# Interface chemistry of a nanobody designed against a YbjN domain-containing protein

The target is a bacterial YbjN domain-containing protein.

Target sequence: MELIRFAEQDADQVSWGRGEGYGTMTFKCKSDDYGIIPLFHITTNGQIKFQLNYLRQKCRKKEILRDYQLKLESNFMMDFGVSYYPSDIYHRMGEMFTIRTEVDKFVQTIKNIAHRLRQ

Starting nanobody, numbered sequentially along the chain: DVQLVESGGGLVQAGGSLRLSCAASGFTFSDDDMYWGRQAPGKGREWVSDISGDDGSTYYASSVKGRFTISRDNAKNTLYLQMNNLKPEDTALYYCVKADYFSYNDRDVWGQGTQVTVSS

Predicted starting complex, target first:
């Protein structure tokens, strides 16, 4: 999986866990202002979750959250709405990443957000 | 059912030390990232220090680095914050926080807080 290799190369910390019948990998970034910030995690059964709700809670730089949300919405035809996000949901990676360009756009999105959090 | 109960706050002179404790229950303490946050009068909440559930790595806000030490005792389900060389600007309500980003809720759980007041 290209996203696992990306996380090993670029994350400040990679966390491994277990769900009910699957494994998880979490991409974590370190911010001197906000501490440990997870940006996304993936499951061994092919799902991905974006940590928009978590970022909203912990990162007071709202422009970083907005940029992450907008890039996901525009690049992947998502609508996170203007109301609250009480939880982020899992998406099927096979439905989101059908061509290499979609993976590359996501990787660039994560690199940009991580860079802003590390400033 | 998650409960976080902070203690150890109080009034202390500048330059002094305090040790905060957080008794945790209702979850598997060792699996989760935990952190301390604080809120000074008239200000928003501020992250202070993290401890990773994965490998126990610790991280500190620049304003407390070198003075504060976060630790955990998994046998006692307790998170600690050792605060040395306290300054008046450290005066705040200090919160123990359980990070939550593996569930559909993605809501950190905050304790009720313990007051730290540093007199000059």
């Amino acid at each position: 999986m290209e996203l696992i290799r990306f996380a090993e190369q670029d994350a400040d910390q990679v966390s491994w866990g277990r769900g009910e019948g699957y494994g998880t990998m979490t991409f974590k970034c370190k911010s001197d202002d906000y501490g440990i910030i997870p940006l996304f995690h993936i499951t061994t059964n092919g799902q991905i979750k974006f940590q928009l709700n978590y970022l909203r809670q912990k990162c007071r730089k709202k422009e970083i959250l907005r940029d992450y949300q907008l890039k996901l919405e525009s690049n992947f035809m998502m609508d996170f709405g203007v109301s609250y996000y009480p939880s982020d949901i899992y998406h099927r990676m096979g439905e989101m990443f059908t061509i290499r360009t979609e993976v590359d756009k996501f990787v660039q999105t994560i690199k940009n957000i991580a860079h802003r959090l590390r400033q | 059912d998650v409960q976080l109960v902070e203690s150890g706050g109080g009034l202390v002179q500048a330059g002094g030390s305090l040790r905060l404790s957080c008794a945790a229950s209702g979850f598997t303490f060792s699996d989760d990232d935990m952190y301390w946050g604080r809120q000074a009068p008239g200000k928003g909440r501020e992250w202070v220090s993290d401890i990773s559930g994965d490998d126990g790595s610790t991280y500190y806000a620049s304003s407390v680095k070198g003075r504060f030490t976060i630790s955990r005792d998994n046998a006692k389900n307790t998170l600690y914050l050792q605060m040395n060389n306290l300054k008046p600007e450290d005066t705040a309500l200090y919160y123990c926080v359980k990070a939550d980003y593996f569930s559909y809720n993605d809501r950190d759980v905050w304790g009720q807080g313990t007051q730290v007041t540093v007199s000059s």

All structures and effects on binding are computed rather than measured, and reflect how a structure prediction model judges the interface.

## The acidic residues of CDR3 and CDR2

In the D106T/D108E design, predicted recognition of the target is poorer, so the starting nanobody remains the parent. In CDR3, D106 forms a salt bridge with target K49, whereas T106 hydrogen-bonds to target K49 and Q51 and rests against Y54. E108 preserves the contacts with target Y54, but both positions lose their backbone hydrogen bonds to target Q57. These losses may outweigh any relief from removing a negative charge near target D88.

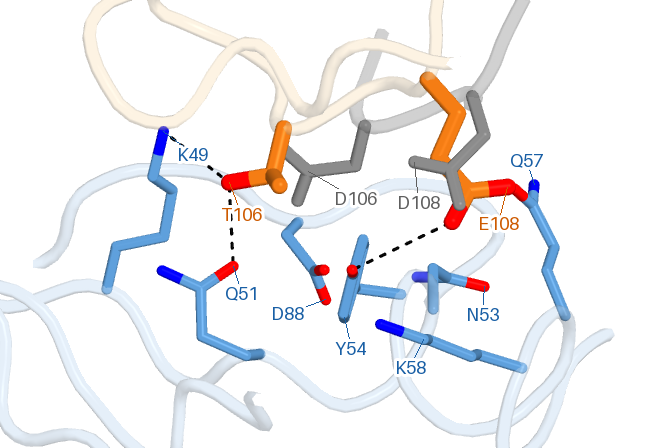
D106T and D108E near target K49, Q51, Y54 and Q57, with old side chains gray, new ones orange and target residues blue. In every panel, a dashed line is a polar contact in that particular model; only those that persist from model to model count as bonds in the text.

Introduced into the parent, D54S and D55S impair predicted binding and are dropped. In CDR2, D54 pairs with target K28 and hydrogen-bonds to target S15, while D55 hydrogen-bonds to target Q13. Neither serine sustains these bonds, probably because a short, neutral side chain lacks the reach and charge of a carboxylate.

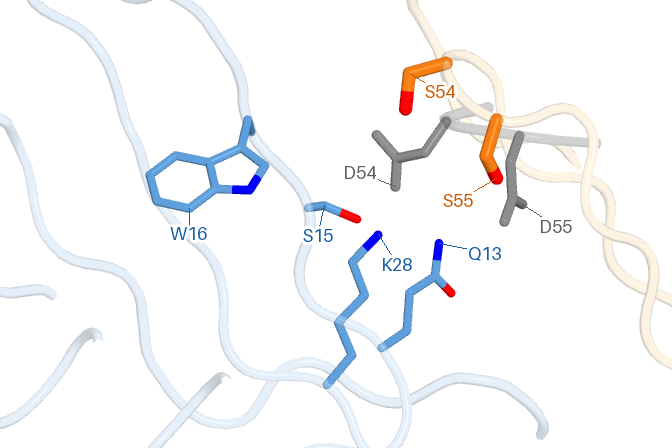
D54S and D55S with target Q13, S15 and K28.

## CDR3 near target Y90 and Y54, and the small residues of CDR2

Relative to the parent, S52G with Y104F gives a roughly equivalent predicted binder, and the parent stands. Glycine gives up the CDR2 hydrogen bond to target Q13, while F104 in CDR3 lies against target Y90 as the tyrosine does. Neither hydroxyl appears essential, although a new salt bridge from binder D55 to target K30 could mask a cost.

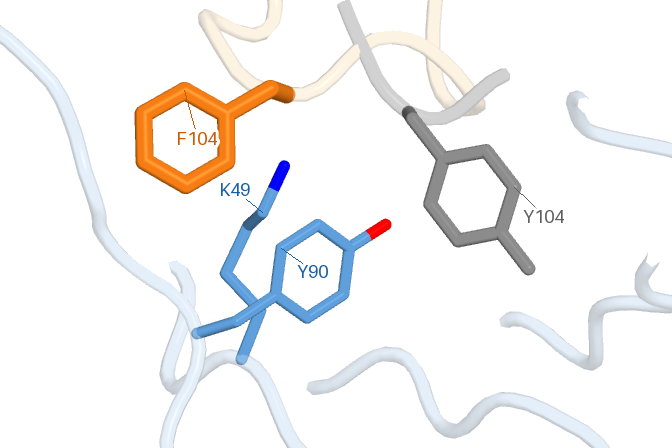
Y104F with target K49 and Y90, the old binder superimposed on the new pose.

For predicted binding, S103G is beneficial, and this design becomes the parent. The backbone of S103 hydrogen-bonds to target K49, and that of G103 reaches target Y90. Elsewhere, binder D33 gains contacts with target Q13 and I36, and binder D54 loses its hydrogen bond to target S15 but gains a salt bridge with target K30. Glycine's flexibility may let CDR3 settle in a way that also suits the other loops.

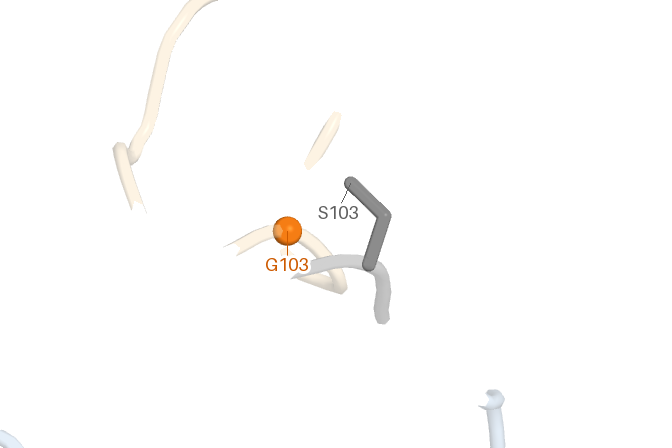
S103G, with no target residue near enough to be drawn.

With S57T and D108L included, the binder is expected to underperform the parent, and neither swap is kept. In CDR2, S57 hydrogen-bonds to target K30, which T57 only grazes. L108 still lies against target Y54 but cannot hydrogen-bond to it, and binder Y101 loses its packing against target K28 and P38. Either missing polar bond could contribute to the decline.

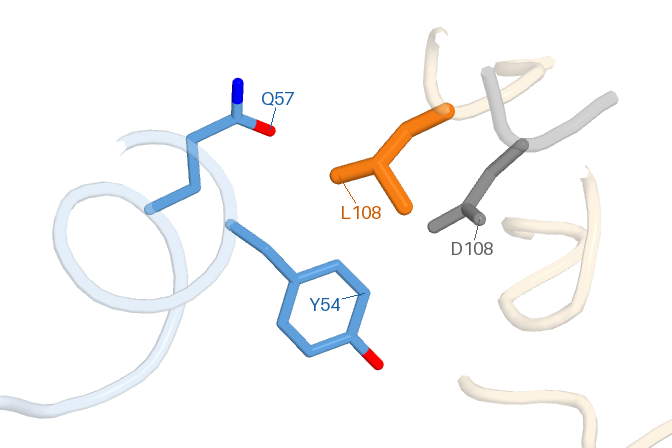
D108L with target Y54 and Q57.

In the G53S/F102G design, modelled recognition of the target is better, and both swaps pass into the parent. S53 gives CDR2 a hydrogen bond to target Q13 where glycine has no stable contact, although binder S52 loses its own bond to that residue. In CDR3, the packing of F102 against target S15, W16 and G17 gives way to glancing contacts with target H41, K49 and Y90. The contacts alone do not explain the gain, and neither swap can be credited separately.

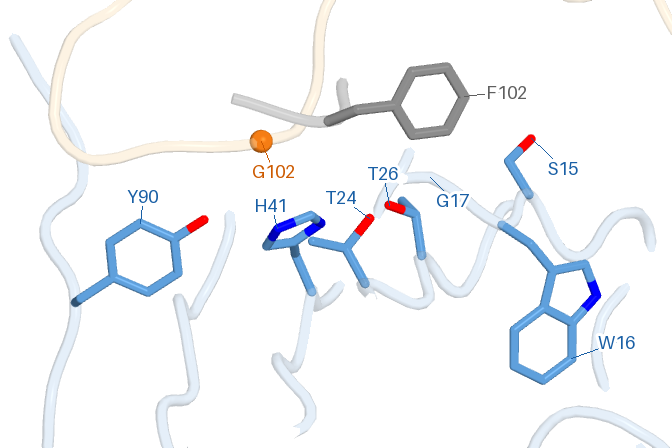
F102G with target S15, W16, G17, H41 and Y90.

Placed in the new parent, G102F and Y104P severely impair predicted binding and are discarded. The restored phenylalanine now rests on target T24 and H41, while proline exchanges packing against target Y90 for a backbone hydrogen bond to target S87. Binder D33 loses its contacts with target Q13 and I36, and binder D54 its salt bridge with target K30. Bulk and rigidity on either side of G103 may unsettle the neighboring loops.

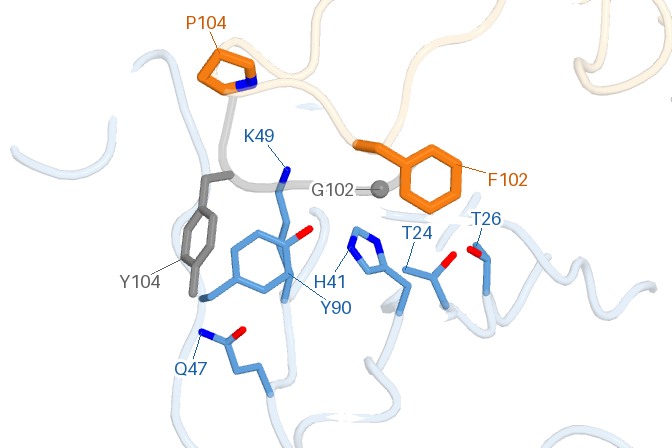
G102F and Y104P with target T24, H41, K49 and Y90.

## CDR1 and its neighboring loops

Compared with the parent, D33Q with Y104M makes a far poorer predicted binder, which is set aside. In CDR1, D33 pairs with target K28, hydrogen-bonds to target Q13 and touches target I36, while Y104 in CDR3 lies against target Y90. The variant cannot be placed reliably, so a role for the missing charge or aromatic ring is only an inference.

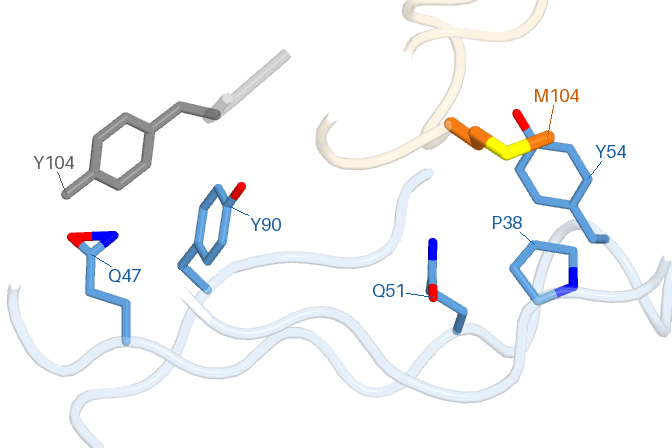
Y104M, overlaid on the parent's pose, with target Q47, Q51, Y54 and Y90.

For modelled binding, D33G with D55Y is strongly detrimental, and the parent is retained. These swaps remove the carboxylates that pair with target K28 and K30, respectively, and again no dependable pose emerges. Both designs that alter binder D33 fare badly, suggesting a need for acid beside these lysines, though neither isolates the position.

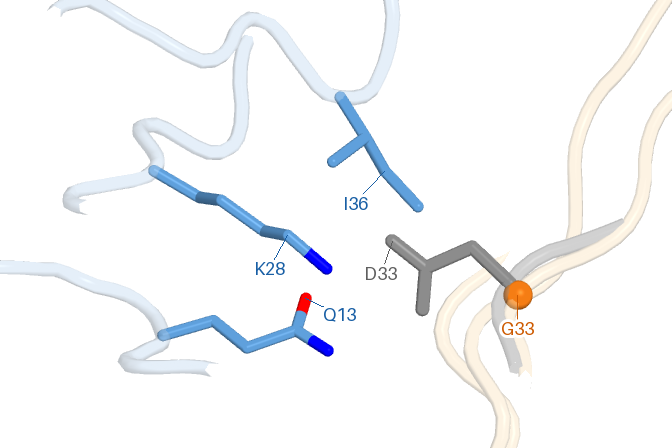
D33G, overlaid on the parent's pose, with target Q13, K28 and I36.

With R107V included, the binder is predicted to track the parent closely, and the swap is not adopted. Neither arginine nor valine at this CDR3 position makes lasting contact with the target, which plausibly explains why so large a change in chemistry matters so little.

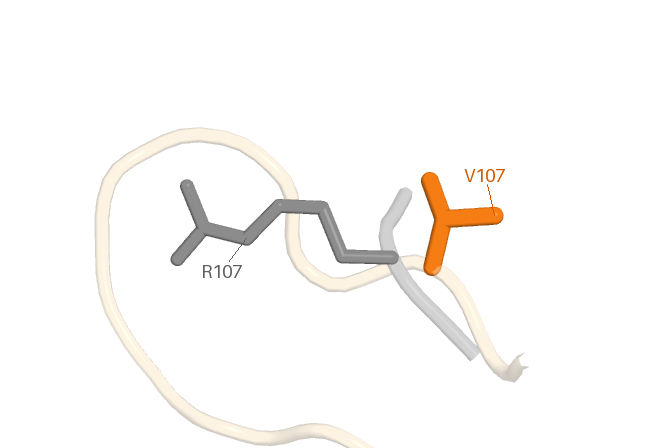
R107V, with no target residue close enough to show.

## CDR2 along target K30 to I36

In the S57Q/Y59L design, predicted recognition is poorer, leaving the parent in place. Q57 preserves the hydrogen bond to target K30. However, Y59 covers target K30, S31, D32, G35 and I36, whereas leucine reaches only K30 and G35, and the binder shifts on the target. A broad, flat ring seems to fit this surface better than a branched aliphatic chain.

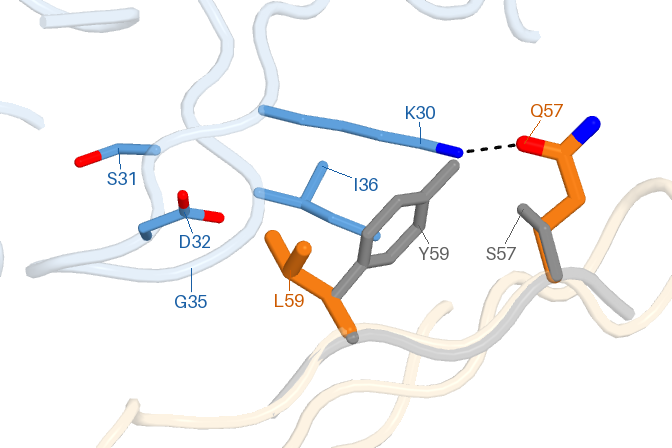
Y59L and S57Q with target K30, S31, D32, G35 and I36, the old binder superimposed on the new pose.

Swapped into the parent, D55E impairs computed binding and is not retained. Glutamate maintains the salt bridge with target K30, but binder S57 loses its hydrogen bond to the same lysine. Charge alone therefore seems insufficient: the extra methylene may disturb how the CDR2 side chains share their partner.

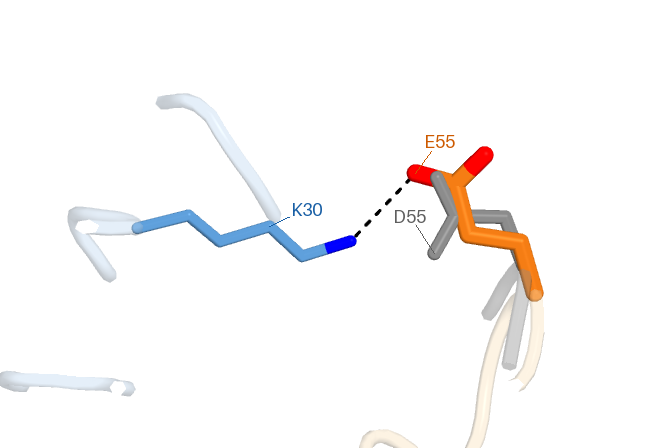
D55E with target K30.

Relative to the parent, S52Q with Y59S yields a much poorer predicted binder, and both swaps are dropped. Serine cannot cover the surface occupied by Y59, and glutamine may crowd the space where S52 just brushes target Q13, K30 and I36. Without a trustworthy pose, both explanations remain tentative.

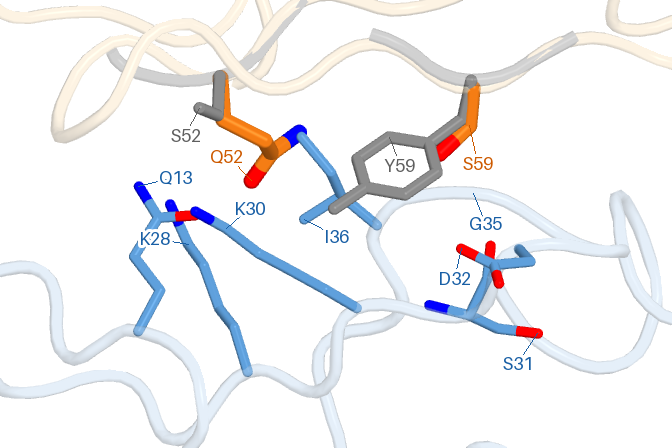
Y59S and S52Q, overlaid on the parent's pose, with target Q13, K30, G35 and I36.

For predicted binding, Y59E with G103V is highly detrimental, so the parent is unchanged. Glutamate replaces the ring with a negative charge that could repel target D32. In CDR3, valine may resist the conformation that lets the G103 backbone bond to target K49 and Y90. The variant's placement is too uncertain to distinguish these possibilities.

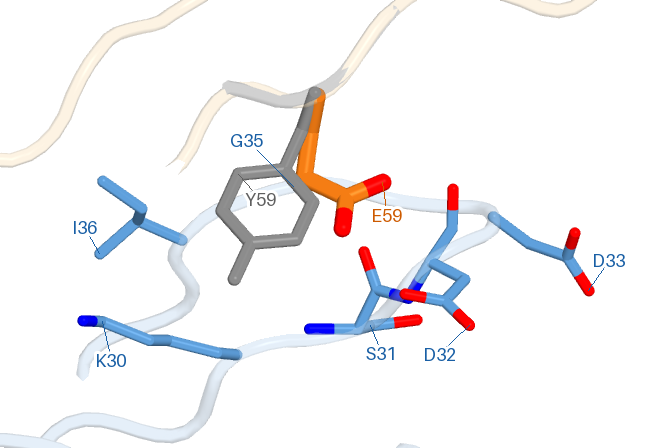
Y59E, overlaid on the parent's pose, with target K30, D32, G35 and I36.

## CDR3 around target Y54 and K49, with accompanying CDR2 positions

With A99P and D100Q included, the binder is expected to outbind the parent, and it becomes the new parent. P99 lightly touches target Y54, where alanine has no stable contact. Q100 turns a marginal contact with that tyrosine into a backbone hydrogen bond, and binder Y101 gains packing against target S15. Because the new bond involves the backbone, a better loop shape is a plausible cause, though the contributions of the two swaps cannot be separated.

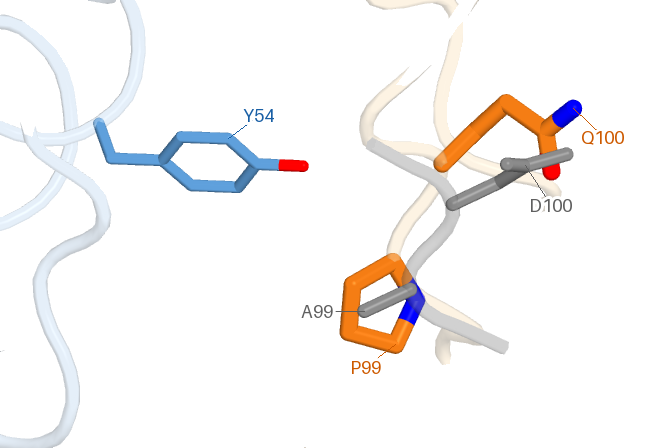
A99P and D100Q with target Y54.

In the S52M/D106N design, predicted recognition is far poorer, and neither swap is kept. Asparagine resembles D106 in shape but lacks the charge for its salt bridge with target K49. Methionine adds bulk near target Q13, K30 and I36. Either could be responsible, as the variant has no reliable pose to inspect.

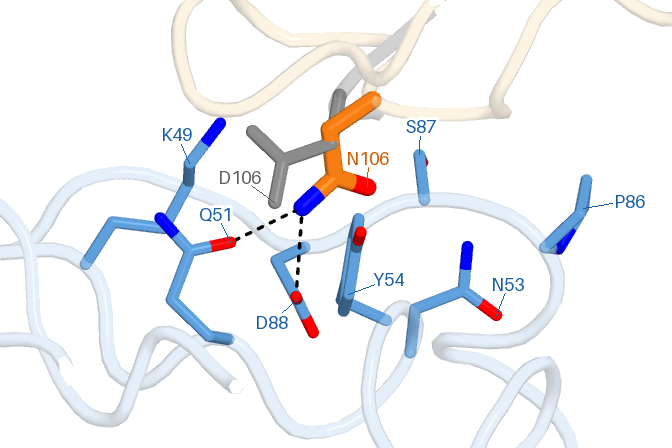
D106N with target K49, Q51, Y54 and D88.

Introduced alone into the parent, Y101W weakens predicted binding and is rejected. Tryptophan retains the packing against target T26, K28, P38 and Y54 but loses S15, and its backbone hydrogen bond moves from target Q51 to H41. The site appears better matched to tyrosine than to the larger indole.

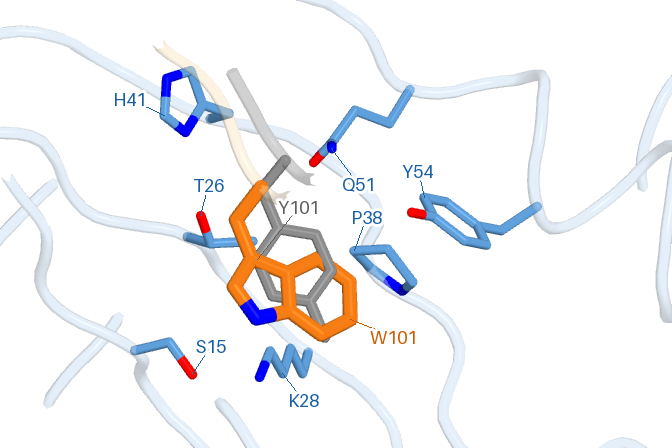
Y101W with target S15, T26, K28, P38, H41, Q51 and Y54.

Against the parent, Y59N with D106Q makes a far poorer predicted binder, and the parent stands. The swaps remove both the ring lying along target K30 to I36 and the charge that pairs with target K49. No credible pose is obtained, but the result agrees with the decline in every other design altering either position.

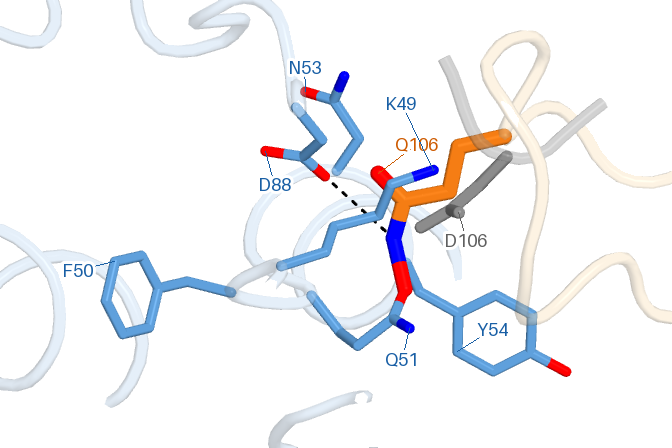
D106Q with target K49, Q51, Y54 and D88.

## The interface as a whole

The best design carries G53S, A99P, D100Q, F102G and S103G, and its predicted binding is far better than that of the starting nanobody, with a confidently modelled interface.

Final sequence: DVQLVESGGGLVQAGGSLRLSCAASGFTFSDDDMYWGRQAPGKGREWVSDISSDDGSTYYASSVKGRFTISRDNAKNTLYLQMNNLKPEDTALYYCVKPQYGGYNDRDVWGQGTQVTVSS

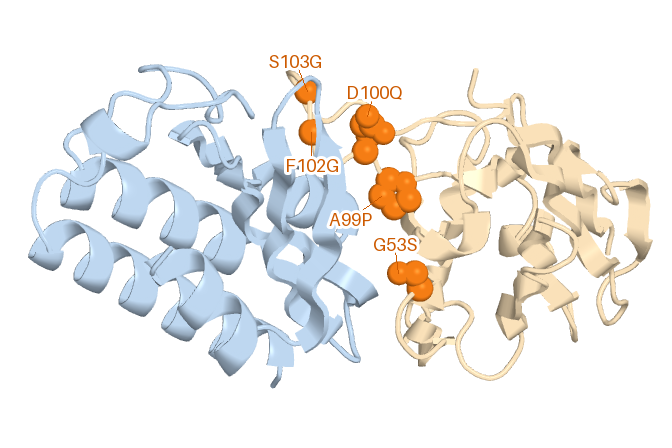
The final complex, with the target pale blue, the binder pale orange and side chains that differ from the start as orange spheres.

The predictions favor a binder that meets the target's lysines with aspartates: binder D33 at target K28, D54 and D55 at target K30, D106 at target K49, and D50, which is never varied, at target K58. They also favor tyrosines at binder positions 59 and 101 for broad packing, and hydrogen bonds from binder S53, S57 and D108 to target Q13, K30 and Y54, respectively. In CDR3, the preferred sequence places P99 and Q100 before Y101 and glycines after it, with the backbone supplying hydrogen bonds.

The predictions disfavor neutralizing the salt-bridging aspartates tested, lengthening D55, enlarging Y101 or removing the ring at binder position 59. Bulk at binder position 52 and bulky or rigid replacements around G103 also look unfavorable, whereas position 107 tolerates valine. The evidence is most direct for binder positions 55, 101, 103 and 107, each changed alone; the other preferences rest on paired swaps and modelled contacts.